# Reading a nanobody interface against NI8M

The target is the NI8M subunit of mitochondrial NADH:ubiquinone oxidoreductase from Saccharomycetales.

Target sequence: MFSKIVFSNAVKELRFHLSQSGPESVTLKQFLTKNYSAIKSNNPQVPLLVREAHGVSPALYARFDYGRESKFELEGKDLNQINDILKTFAE

Starting nanobody, numbered sequentially along the chain: QVQLVESGGGLVQAGGSLRLSCAASGFTFRPIAMGWYRQAPGKEREFVAAILVQARYTYYADSVKGRFTISRDNAKNTVYLQMNSLKPEDTAVYYCAVLTRVGDPRNLEYAYWGQGTQVTVSS

Every structure and every verdict on binding here comes from computation, not measurement.

## L52F/A55N/Y59H

Problem: What does L52F/A55N/Y59H do to the binder's CDR2?

Solution: It is predicted to be very harmful, and the variant cannot be docked reliably. In the starting design, our incumbent, L52 and Y59 rest on target F72, L52 also meets T88, and A55 lies against target D84 and I85. Crowding or added polarity may spoil this patch.

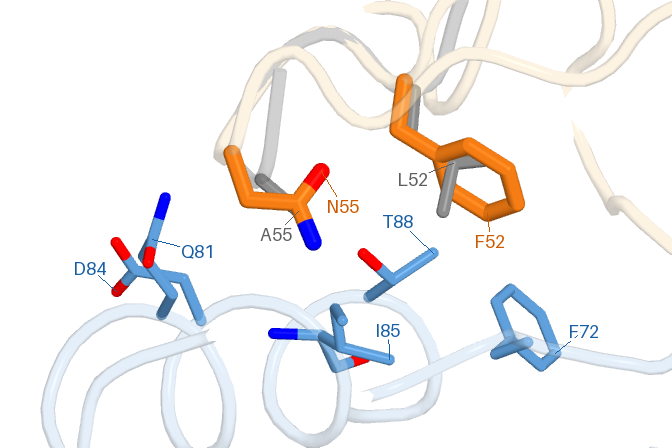
A55N and L52F overlaid on the earlier pose near target F72, D84, I85 and T88, with old side chains gray, new ones orange and target residues blue. Dashes in these pictures mark polar contacts in a single prediction; some don't hold up in repeat predictions, and the text doesn't count them.

## Q54L/N107S/L108D

Problem: How does Q54L/N107S/L108D, spanning CDR2 and CDR3, compare?

Solution: It comes out ahead in the prediction and becomes the incumbent. Leucine keeps glutamine's contact with target K87, whose long carbon chain plausibly suits it. S107 gives up a glancing contact with target R68, while D108 replaces binder E109 as that arginine's salt-bridge partner. No single change can claim the gain.

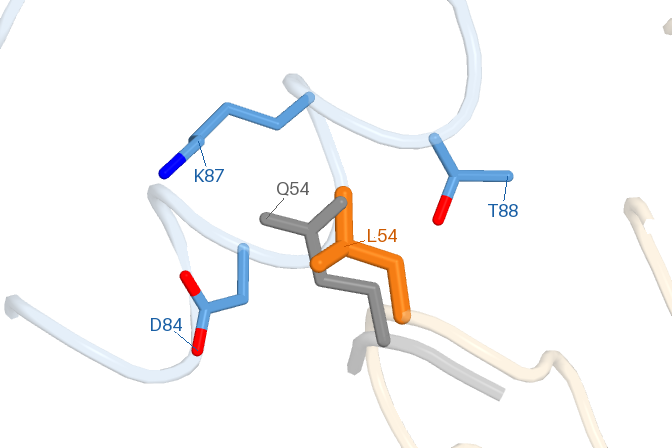
Q54L beside target D84, K87 and T88.

## D104P

Problem: What happens when D104P puts a rigid ring into CDR3?

Solution: The variant is predicted to bind far more weakly. D104 lies against target F64 and hydrogen-bonds to S70. Proline's side chain cannot make that bond, which may contribute to the loss of a dependable pose.

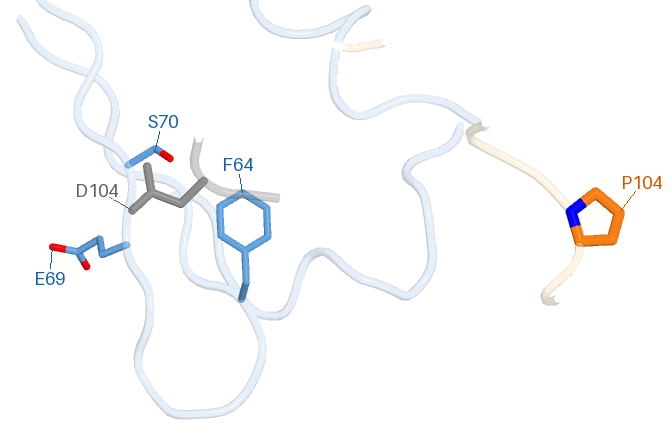
D104P overlaid on the earlier pose near target F64, E69 and S70.

## R56N/D104P/A111D

Problem: And if the same proline arrives within R56N/D104P/A111D?

Solution: The combination is predicted to be helpful and is carried forward. P104 nestles against target F64 and R68, and binder E109 regains its salt bridge to R68. Positions 56 and 111 make no lasting contact before or after. Since proline alone fares badly, one or both companions apparently act indirectly, perhaps through charge or loop shape.

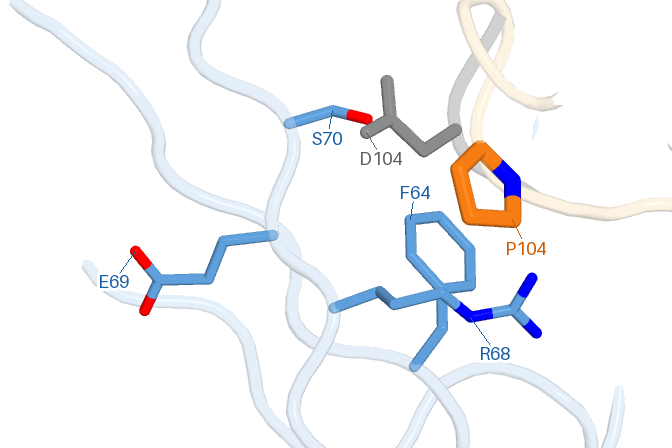
D104P among target F64, R68, E69 and S70.

## L54F/Y57S/P104R

Problem: Where does L54F/Y57S/P104R leave the design?

Solution: It falls far behind in the prediction, with no trustworthy pose. The incumbent's Y57 spans target F72, K77 and I85 and hydrogen-bonds to the E73 backbone, a reach serine lacks. Phenylalanine adds bulk by target D84 and K87, and arginine may repel target R68.

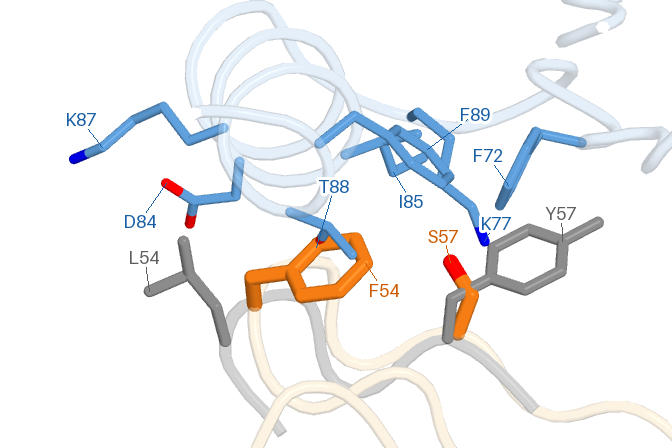
L54F and Y57S overlaid on the earlier pose near target F72, K77, D84, I85 and K87.

## I32N/Y59T/V102Y

Problem: What about I32N/Y59T/V102Y, one change in each CDR?

Solution: Predicted binding is much weaker, and the placement becomes uncertain. I32 only grazes target T88, but Y59 contacts target F72 and hydrogen-bonds to the K71 backbone, probably beyond threonine's reach. V102 fits against target S8, A10 and F89, where tyrosine may be too large.

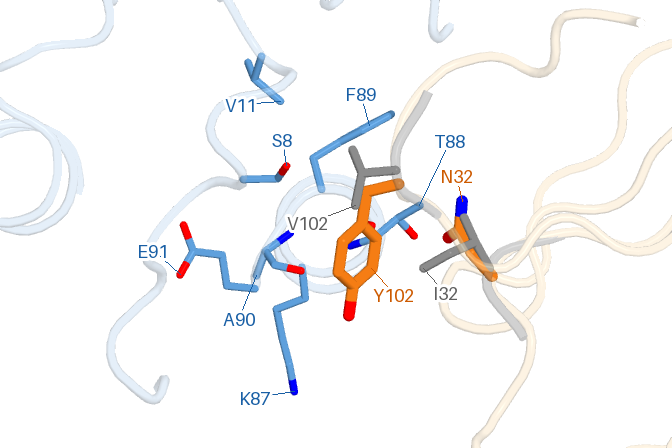
V102Y and I32N overlaid on the earlier pose near target S8, V11, T88 and F89.

## P104K

Problem: What does a lysine do in CDR3, as P104K?

Solution: This single change is predicted to be very harmful, leaving no reliable pose. Proline sits against target F64 and R68. Lysine probably frees the loop while bringing like charges together, an objection that also fits the earlier arginine.

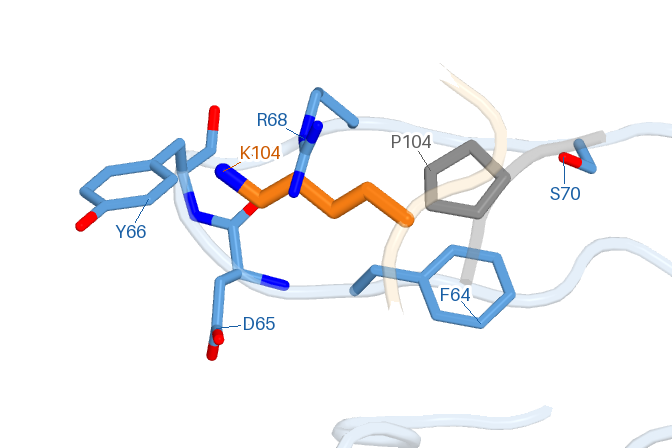
P104K overlaid on the earlier pose near target F64, R68 and S70.

## L52S/P104V/P105S

Problem: How does the binder respond to L52S/P104V/P105S?

Solution: The prediction puts it far behind, without a settled pose. Serine offers little of L52's nonpolar surface to target F72 and T88. P105 merely brushes target S70, but removing both prolines may loosen CDR3 against target F64 and R68.

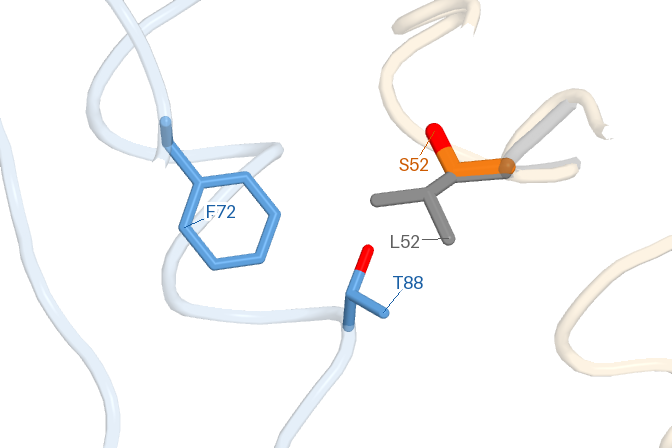
L52S overlaid on the earlier pose near target F72 and T88.

## P31I

Problem: What follows from P31I in CDR1?

Solution: The variant is predicted to bind more tightly and takes over as incumbent. Neither residue holds a contact with the target, yet neighbouring binder R30 now hydrogen-bonds to the backbone of target K87, T88 and A90. Removing proline may let the loop present arginine to exposed carbonyls at the end of that helix.

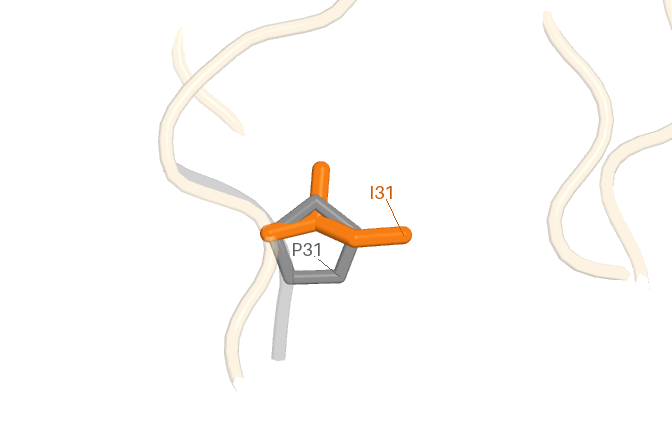
P31I, with no target residue close enough to draw.

## L52F/Y57E/Y59L

Problem: How does CDR2 fare with L52F/Y57E/Y59L?

Solution: It comes out far behind, and no pose is predicted with confidence. The original residues all meet target F72, and the tyrosines hydrogen-bond to the target backbone at E73 and K71. Replacing them together probably dismantles this grip on the strand.

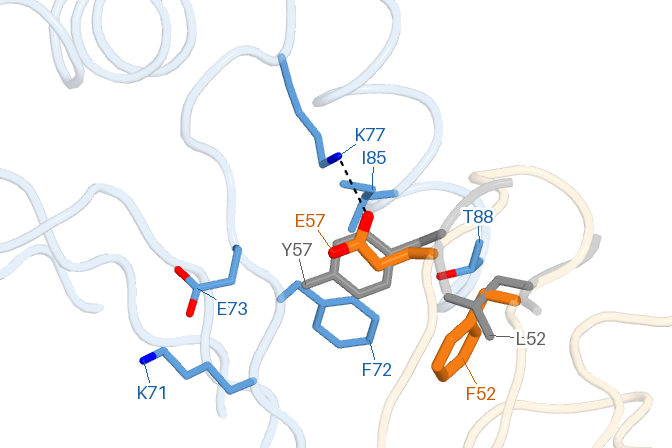
Y57E and L52F near target K71, F72, E73, K77, I85 and T88.

## R30K/L54F/P104G

Problem: What is the effect of R30K/L54F/P104G?

Solution: Considerable harm is predicted, and the docking turns unreliable. Lysine keeps R30's charge but lacks its branched hydrogen-bonding head for the target backbone. Phenylalanine may crowd target K87, and glycine removes the ring lying against target F64 and R68. Any of these could be responsible.

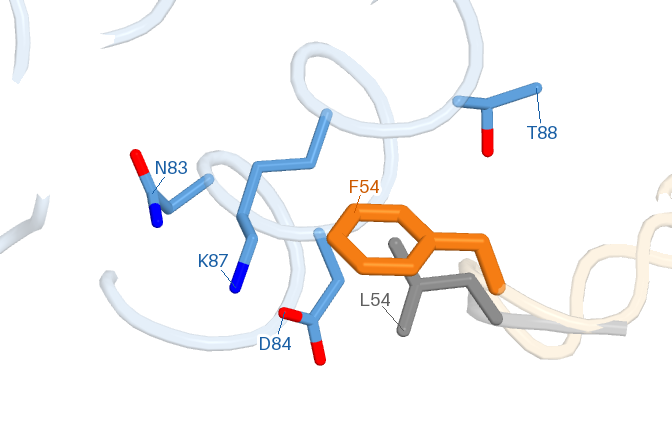
L54F overlaid on the earlier pose near target N83, D84, K87 and T88.

## P105Y

Problem: Does P105Y, an aromatic addition to CDR3, matter?

Solution: It is predicted to be harmless, with no clear gain, so the incumbent stays. Where proline skims target S70, tyrosine reaches target F64, F72 and F89, and its backbone hydrogen-bonds to S70. Binder R30, however, loses its bond to target T88. New contacts need not improve a prediction.

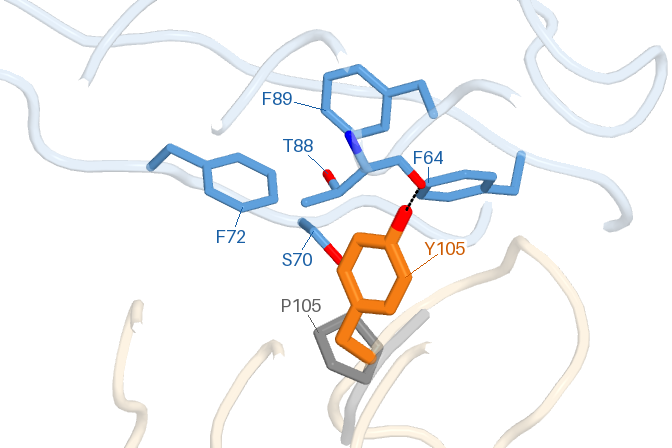
Y105 from the P105Y change among target F64, S70, F72, T88 and F89.

## R106T

Problem: What comes of R106T, shortening a CDR3 side chain?

Solution: The change is predicted to be helpful and is kept. Neither residue maintains a target contact in these designs, and binder Y57 loses touch with target I85. The contacts do not explain the gain.

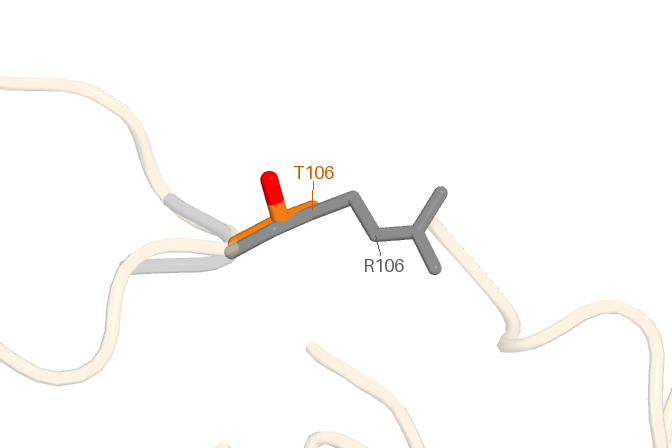
R106T, with no target residue near enough to show.

## P104S

Problem: How does a small polar residue compare, in P104S?

Solution: Serine comes out behind in the prediction, though less severely than lysine. It keeps target F64 and hydrogen-bonds to S70, as aspartate did, but loses R68. In this background, proline's shape and rigidity seem worth more than that bond.

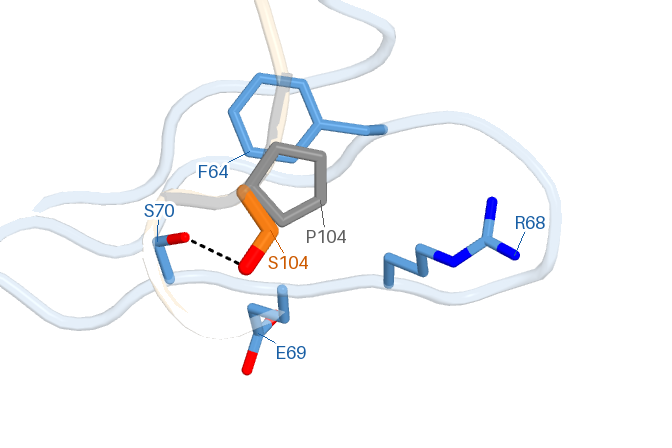
P104S beside target F64, R68, E69 and S70.

## R30N/L52E/S107F

Problem: What should we expect of R30N/L52E/S107F?

Solution: Much weaker binding is predicted, with no convincing pose. Asparagine is probably too short for R30's bonds to the target backbone, and glutamate puts charge against target F72 and T88. Phenylalanine adds bulk where S107 just grazes target R68.

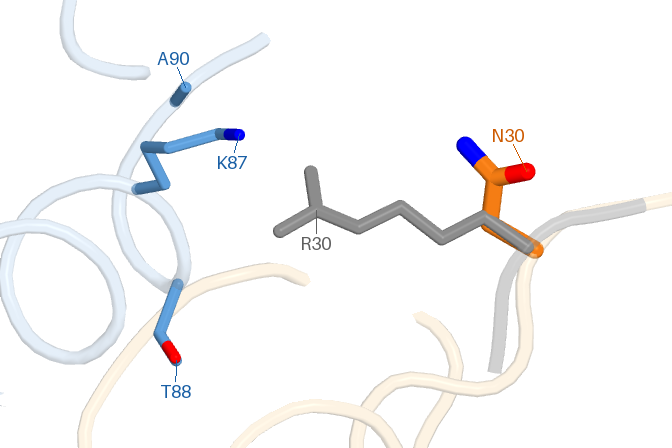
R30N overlaid on the earlier pose near target K87, T88 and A90.

## R30L/L52Y/S107L

Problem: How do the same positions respond to R30L/L52Y/S107L?

Solution: The variant lands far behind in the prediction. The binder shifts, and none of the new residues holds the target. Binder L54 and A55 leave target D84, and Y59 leaves F72. Leucine cannot reproduce R30's hydrogen bonds, and tyrosine may overfill L52's place.

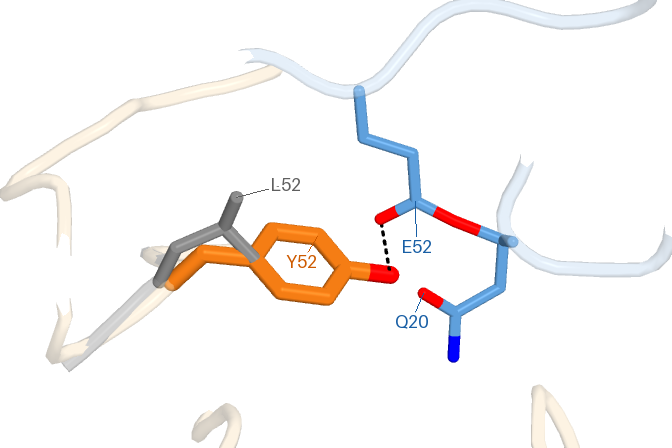
L52Y with the old binder overlaid on the new pose, near target Q20 and E52.

## What this target wants

The best design carries P31I/Q54L/R56N/D104P/R106T/N107S/L108D/A111D. It comes out far ahead of the start, with a confidently predicted interface.

Final sequence: QVQLVESGGGLVQAGGSLRLSCAASGFTFRIIAMGWYRQAPGKEREFVAAILVLANYTYYADSVKGRFTISRDNAKNTVYLQMNSLKPEDTAVYYCAVLTRVGPPTSDEYDYWGQGTQVTVSS

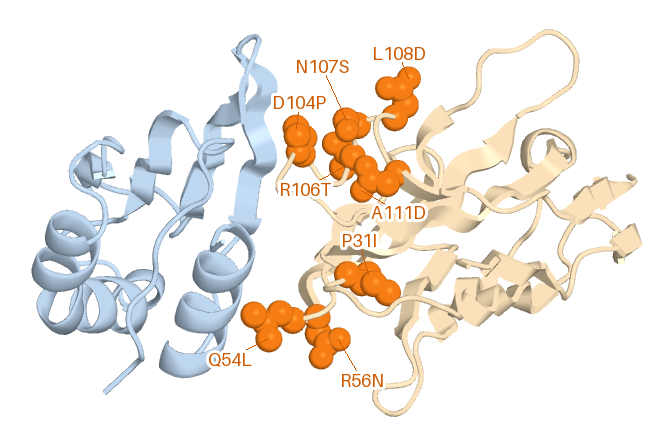
The final complex, with the target pale blue, the binder pale orange and side chains differing from the start as orange spheres.

The predictions favor a CDR2 with binder L52, Y57 and Y59 gathered around target F72, the tyrosines also hydrogen-bonding to the strand's backbone. Nonpolar L54 and small A55 cover the target helix around D84, I85 and K87. In CDR1, they favor R30 bonding to the target backbone at K87, T88 and A90, helped by isoleucine in place of proline at 31.

In CDR3, the favored design has compact V102 against target S8, A10 and F89, P104 against F64 and R68, and acidic E109 paired with R68. That proline succeeds only in variants that also carry R56N/A111D.

The clearest thing to avoid is lysine at binder position 104, and serine there is also predicted to cost binding. Every variant replacing R30, L52, L54, Y57, Y59 or V102 falls far behind, but these changes always come in groups, so the predictions favor keeping those residues without establishing that each is essential.